# Designing a minibinder for a CENP-V/GFA domain-containing protein

Our target is a CENP-V/GFA domain-containing protein from Gammaproteobacteria.

Target sequence: MDELHHGSCLCGAVSYSVSTALKAVTHCHCTRCQKAHGAAFATYASAPASALSIVTGAPLLKGYASSEGVMRQFCSHCGSSLFWSDSKGAFSQWVSIAIATLDTPFPVRPQKHGCVASKASWYEIADGHPQTR

Starting binder: GRPTAREIEDALPDLHWRLELFFEKEENRDEKREYENILIRMGATLAGSYSSEEKNAKLRALAKEIVALLERILRKLRQ

Co-folded model of the target and the binder:
């Protein structure tokens, strides 16, 4: 099985691989993503949870339960946000990956801005990608 | 041909992603409500204490509902 994607945290101690294509590329503008990443939005794409492997640094990978069923995983050494998941609902078998942490090339593909109702007031979306509130 | 239940499950994130755009329009409120109900029942099925056989049967029935909803959405988009 060829590994499709590989990524790592800022310090490099936590690394991962994804054995499938990444789907549903979304720039999330919700306030929790803003706070978790210290950014105007966070960009995620989805893979089956079974396709994600932690290659190195598993003991450094910590989680924060930001709401019921929702887990945000990050490197406890450097703080890099890596994964988002929801154990409840229809997507409980999927994981979202912060694709800015990919080390392998990620081609330009369809993407959208989500949760724009809570977009940072100091940031203007100037691209032509679709938006959802 | 018609997608299988497995193919629908594998496509669900991209499908959900596209459907959210369709649901931004007020005229599609009924389809949005129907879809949300399907997702709620799918999540409850995945979390429930069912045998593997019963869970699979429930998921297959929900997949048929999704296909029927998609067919109606596609007809609406073609006008």
């Amino acid at each position: 099985m060829d590994e499709l994607h590989h990524g790592s945290c800022l310090c490099g101690a936590v690394s991962y691989s994804v054995s499938t294509a990444l789907k549903a590329v979304t720039h999330c503008h919700c306030t929790r993503c803003q706070k978790a990443h210290g950014a105007a939005f966070a960009t995620y794409a989805s893979a089956p949870a079974s396709a994600l492997s932690i290659v190195t640094g598993a003991p450094l990978l910590k989680g924060y339960a930001s709401s019921e069923g929702v887990m945000r995983q990050f490197c406890s050494h450097c703080g890099s946000s890596l994964f988002w998941s929801d154990s409840k609902g229809a997507f409980s078998q999927w994981v979202s990956i912060a694709i800015a942490t990919l080390d392998t090339p990620f081609p330009v593909r369809p993407q959208k801005h989500g949760c724009v109702a809570s977009k940072a007031s100091w940031y203007e979306i100037a691209d032509g990608h679709p938006q959802t509130r | 041909g018609r997608p299988t239940a497995r193919e629908i499950e594998d496509a669900l994130p991209d499908l959900h992603w596209r459907l959210e755009l369709f649901f931004e329009k007020e005229e599609n409120r009924d389809e949005k409500r129907e879809y949300e109900n399907i997702l709620i029942r799918m999540g409850a099925t995945l979390a429930g204490s069912y045998s593997s056989e019963e869970k699979n049967a429930k998921l297959r029935a929900l997949a048929k509902e999704i296909v029927a909803l998609l067919e109606r959405i596609l007809r609406k988009l073609r006008q």

All the structures and binding effects that follow are predicted by computation, and none is measured in a laboratory.

## 1. F22→Y

We begin with F22→Y in the binder's first helix, and predicted affinity is lower. F22 has no stable contact with the target, yet with an added hydroxyl the binder can no longer be placed reliably. The contacts don't tell us why. The starting design remains our template, the best design so far, on which each step builds and against which it is judged.

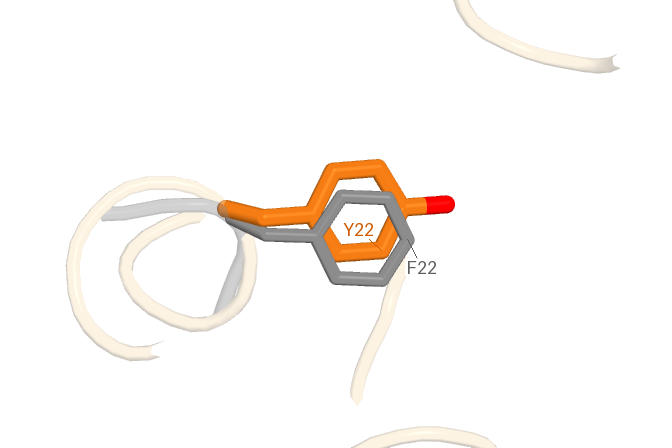
F22→Y, with the old side chain gray and the new one orange; target residues, blue in close-ups, are too distant to appear here. Here and below, any dashes link polar atoms that lie close in one sampled model; the description keeps to bonds found in a majority of the models.

## 2. E20→R

With E20→R, also in helix 1, predicted affinity is far lower. The glutamate forms a salt bridge with target K112, while the arginine variant has no dependable pose. We have put a positive charge where a lysine had a negative partner, so attraction plausibly turns into repulsion.

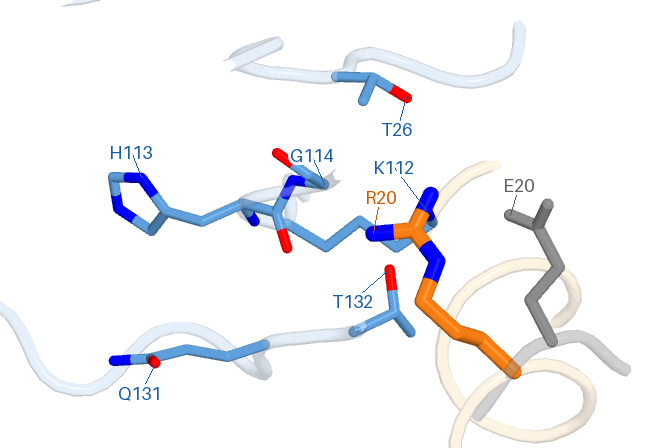
E20→R, overlaid on the template's pose, with target T26, K112, H113 and T132.

## 3. V67→I

Now take V67→I, in helix 3. Predicted affinity is higher, and this becomes the template. Neither valine nor isoleucine keeps contact with the target, so any explanation is indirect: perhaps the extra carbon improves the binder's own packing.

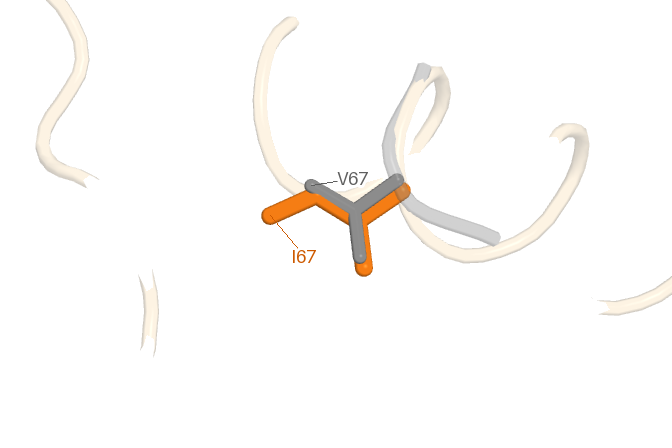
V67→I, with no target residue near enough to show.

## 4. D14→Y

Back in helix 1, D14→Y gives much lower predicted affinity. D14 rests against target K23 and hydrogen-bonds to the backbone of A24. With tyrosine, the binder's position becomes uncertain. A short carboxylate probably fits this spot beside a lysine in a way that a long, neutral ring cannot.

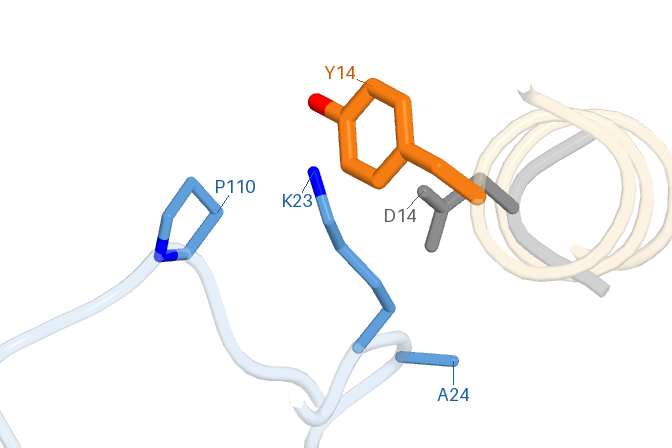
D14→Y beside target K23, A24 and P110.

## 5. L12→A, P13→S, E20→N

This step combines L12→A, P13→S and E20→N in helix 1, and predicted affinity drops steeply. In the template, L12 and P13 lie against target F91, P13 also meets W94, and E20 pairs with K112. The variant has no reliable placement. Less nonpolar surface for the aromatic rings could matter, as could the missing charge, but we cannot separate them.

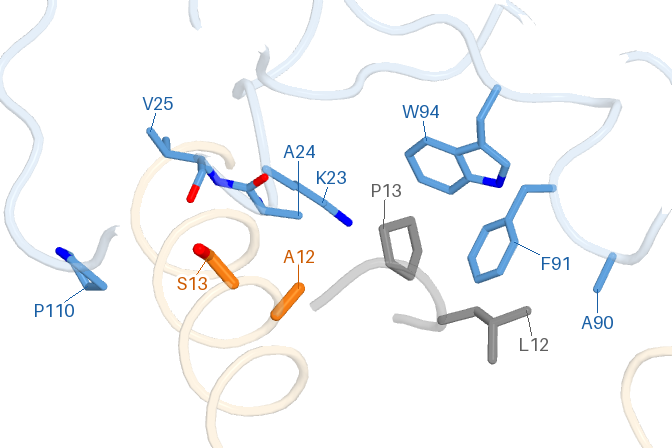
P13→S and L12→A, overlaid on the template's pose, with target K23, A24, F91 and W94.

## 6. A47→N

In helix 2, A47→N raises predicted affinity, so we carry it forward. Alanine makes no lasting contact, whereas asparagine brushes target loop residues S87, K88, G89 and S92. A longer, polar side chain may suit that loop, although the touch is light. Notice that the gain comes even as binder D10 loses its backbone hydrogen bond to target K23.

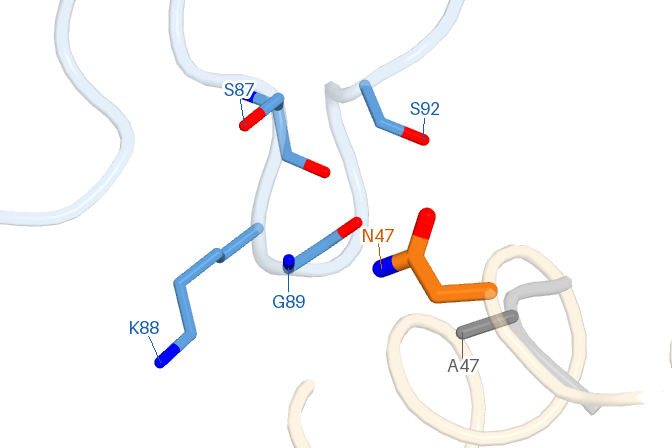
A47→N near target S87, K88, G89 and S92.

## 7. E9→L, W17→G, M42→W

Next come E9→L and W17→G in helix 1, with M42→W in helix 2. Predicted affinity is far lower, and no clear pose emerges.

Consider what W17 does in the template. It sits against target A24, P110, Q111 and K112, and hydrogen-bonds to T26 and the backbone of V25. Glycine has no side chain to fill that space, making it the natural suspect. Still, we have also changed E9, which grazes target W94, and M42, which rests on target A90, so the blame remains unassigned.

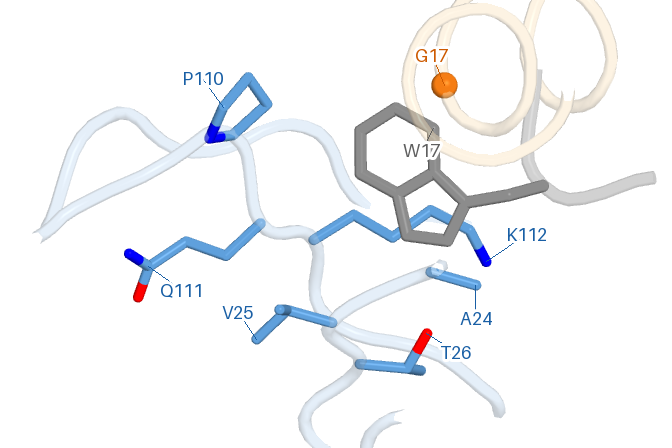
W17→G, overlaid on the template's pose, among target A24, V25, T26, P110, Q111 and K112.

## 8. R2→K, R18→I, I40→R

Here we have R2→K in a loop, R18→I in helix 1 and I40→R in helix 2. Together they give higher predicted affinity, and all three enter the template. None of these positions holds a contact with the target, before or after. The benefit may arise within the binder's fold, but the contacts don't explain it, and no single mutation can take the credit.

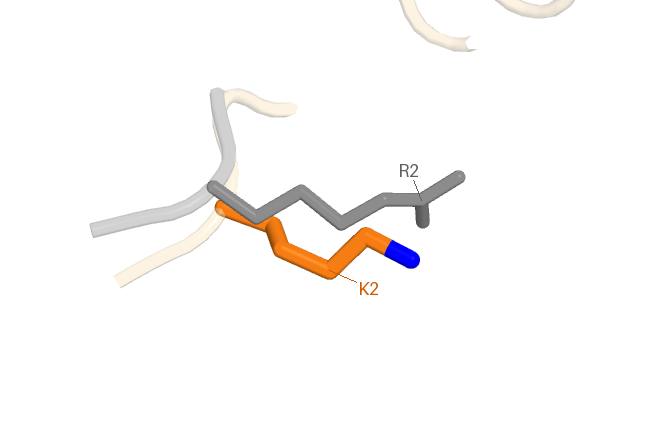
R2→K, with no target residue within drawing distance.

## 9. D10→H, E24→V, G43→D

Combining D10→H and E24→V in helix 1 with G43→D in helix 2 lowers predicted affinity sharply. D10 only skims target K23 and W94, while H10 makes a backbone hydrogen bond to K23. G43 lightly touches target G89 and A90, while D43 presses on G89 and bonds to its backbone. V24 keeps the glutamate's contact with target T132 but loses its hydrogen bond to the R133 backbone. That loss, or the cost of burying a charge at position 43, may outweigh the new bonds.

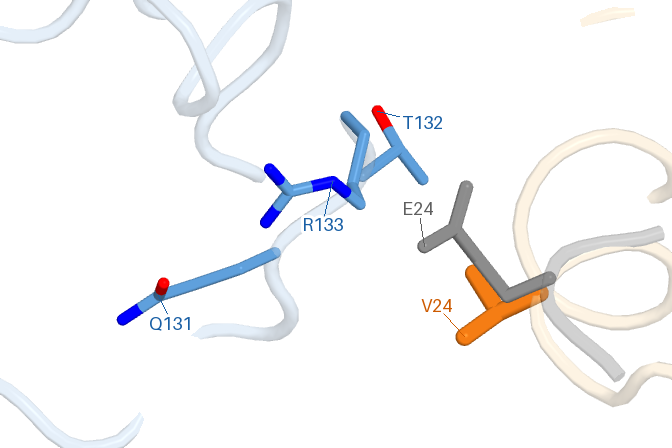
E24→V beside target Q131, T132 and R133.

## 10. E9→H, E20→T, L39→M

What about E9→H and E20→T in helix 1, plus L39→M in helix 2? Predicted affinity is much lower. Beforehand, E9 grazes target W94, E20 pairs with K112 and L39 leans on A90; afterwards, the binder has no trustworthy pose. Every variant lacking E20 has fared badly, which suggests the salt bridge matters, though only step 2 changes that position alone.

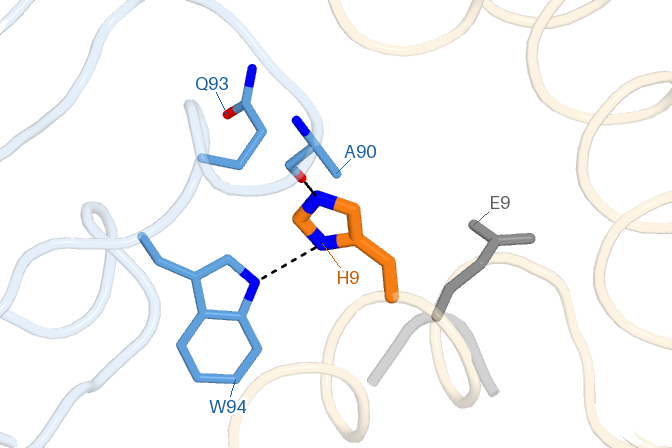
E9→H with target A90, Q93 and W94.

## 11. L46→M

The helix 2 mutation L46→M leaves predicted affinity lower. Both side chains rest on target A90, but elsewhere binder P13 loses contact with target F91. Branched leucine may support the packing around this loop better than flexible methionine does.

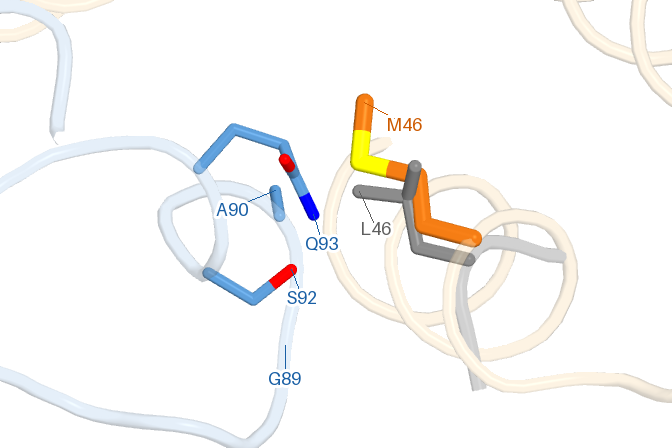
L46→M near target G89, A90, S92 and Q93.

## 12. D10→Y, L12→V, E24→D

When helix 1 takes D10→Y, L12→V and E24→D, predicted affinity falls a long way. In the template, D10 skims target K23 and W94, L12 meets F91, and E24 reaches T132 and the R133 backbone. The variant cannot be positioned with confidence. Valine and aspartate keep the original chemistry but may lack the reach, or the bulky tyrosine may interfere.

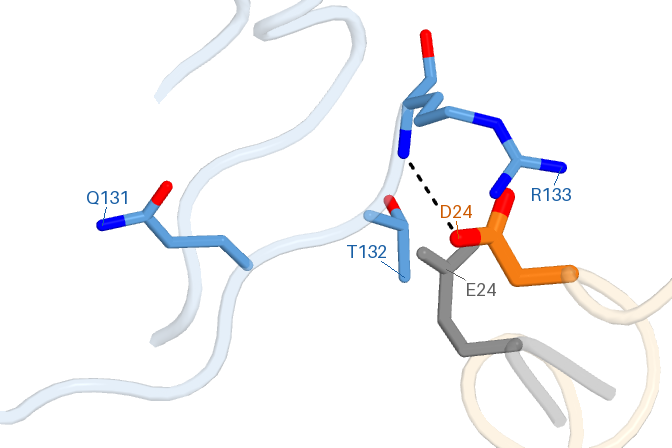
E24→D alongside target Q131, T132 and R133.

## 13. H16→Y

For H16→Y, in helix 1, predicted affinity is far lower. Histidine lies against target F91; tyrosine touches A90 as well, and the whole binder shifts. Binder D10 gains a backbone hydrogen bond to target K23, P13 meets that same lysine, and D14 forms a salt bridge with target R109. In exchange, L12 leaves target F91, P13 loses a contact the template now makes with S46, and W17 loses its bond to the V25 backbone. The larger ring seems to lever the helix out of a better seat.

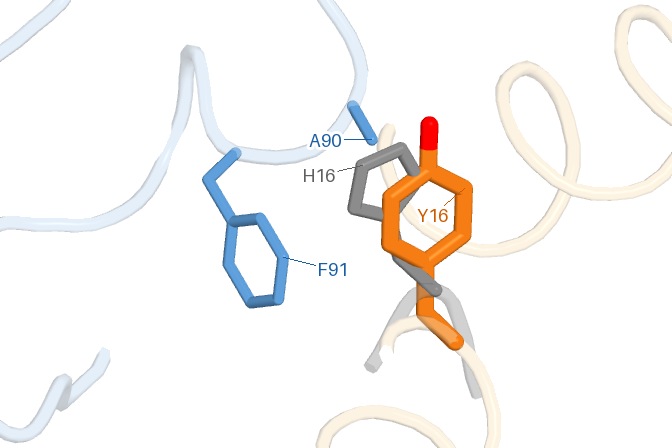
H16→Y next to target A90 and F91.

## 14. P13→F

Staying in helix 1, P13→F greatly lowers predicted affinity. Proline nestles against target S46, F91 and W94, and phenylalanine keeps those while adding A24. But watch the neighbours. Binder D10 settles onto target W94, and D14 trades its bond to the A24 backbone for a salt bridge with K23. W17 switches its hydrogen bond from the backbone of V25 to that of A24, and binder L21 loses K112. The ring apparently fits only by disturbing its surroundings.

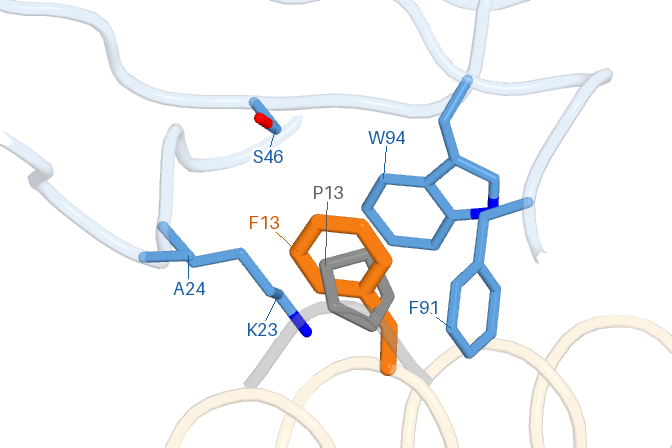
P13→F among target K23, A24, S46, F91 and W94.

## 15. P13→F, E24→D, N47→A

Now P13→F comes with E24→D and the reversion N47→A, and predicted affinity is far below the template's. F13 again adds target A24. D24 keeps the glutamate's contacts and also lies against target R133, while A47 gives up the light touch on S87, K88 and G89.

New polar links join binder R6, E9 and D10 to target S50, W94 and K23, respectively. However, binder L46 leaves A90, and D14 and W17 again lose their bonds to the A24 and V25 backbones. That repeated loss points toward F13, which is costly even alone.

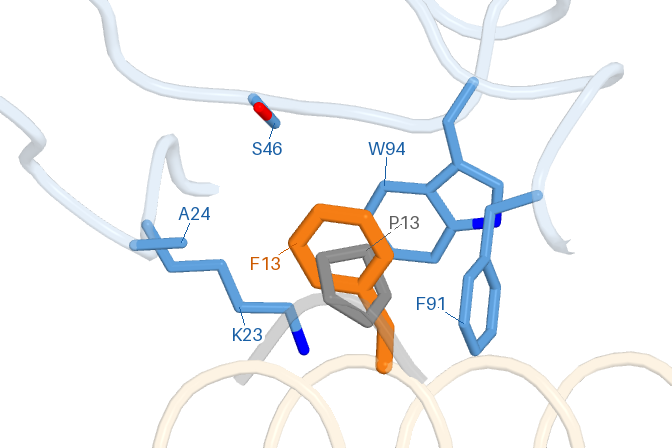
P13→F in the combined variant, with target K23, A24, S46, F91 and W94.

## 16. L12→W

After L12→W, in helix 1, predicted affinity is much lower. Tryptophan contacts target F91 as leucine does, but binder P13 loses F91 and meets target K23. The big indole probably crowds its neighbour away from the aromatic ring.

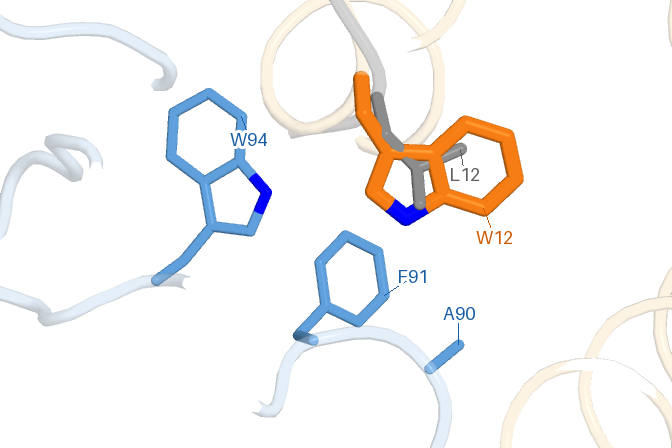
L12→W beside target A90, F91 and W94.

## 17. E9→I, E24→D, L39→F

Putting E9→I and E24→D in helix 1 and L39→F in helix 2 yields far lower predicted affinity. Position 9 still grazes target W94, position 24 still holds T132 and the R133 backbone, and position 39 adds F91 to its contact with A90. Binder D14 even gains a salt bridge with target K23, and N47 hydrogen-bonds to S92 and the G89 backbone. These contacts don't account for the drop, and we keep the template.

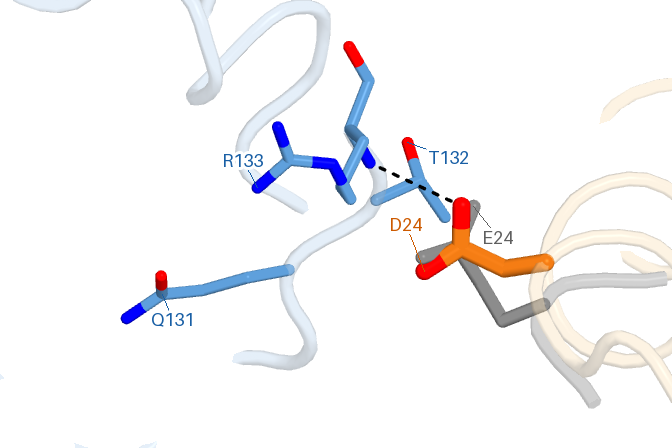
E24→D with target Q131, T132 and R133.

## The resulting design

The best design is the template from step 8, carrying R2→K, R18→I, I40→R, A47→N and V67→I. Its predicted affinity is far higher than the starting binder's, and its interface is modelled with confidence.

Final binder: GKPTAREIEDALPDLHWILELFFEKEENRDEKREYENILRRMGATLNGSYSSEEKNAKLRALAKEIIALLERILRKLRQ

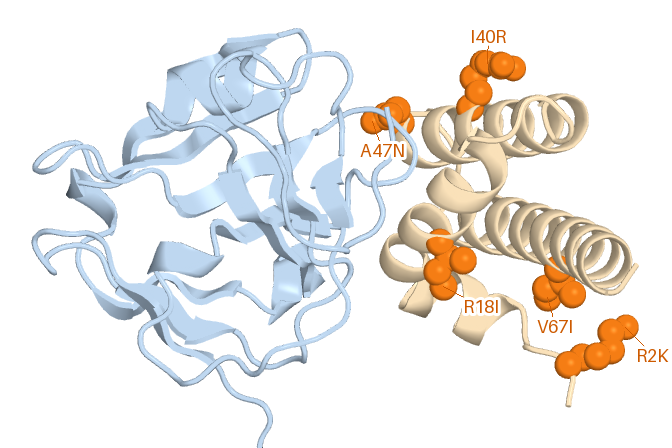
The whole final complex, with the target pale blue, the binder pale orange and side chains that differ from the start as orange spheres.

## What this target wants

So what do the predictions favor? Helix 1 carries most of the interface. Against target F91 and W94, they favor modestly sized side chains: L12, P13 and H16. Beside target K23 and A24, they favor the short, acidic D14, and opposite K112, the negative charge of E20.

The best design also keeps the large W17, bonded to target V25 and T26, the nonpolar L21 against K112, P130 and T132, and E24 reaching the R133 backbone. From helix 2, nonpolar L39, M42 and L46 cover target A90, with leucine preferred over methionine at 46. Apart from L46, none of these is tested alone, so their requirements are less certain.

The predictions argue against larger aromatic rings at binder positions 12, 13, 14 and 16, against reversing the charge at 20, and against taking extra contacts as a sign of progress. The predicted gains come from leaving the central contact residues alone, adding a polar asparagine at the rim, and changing positions that make no lasting contact with the target.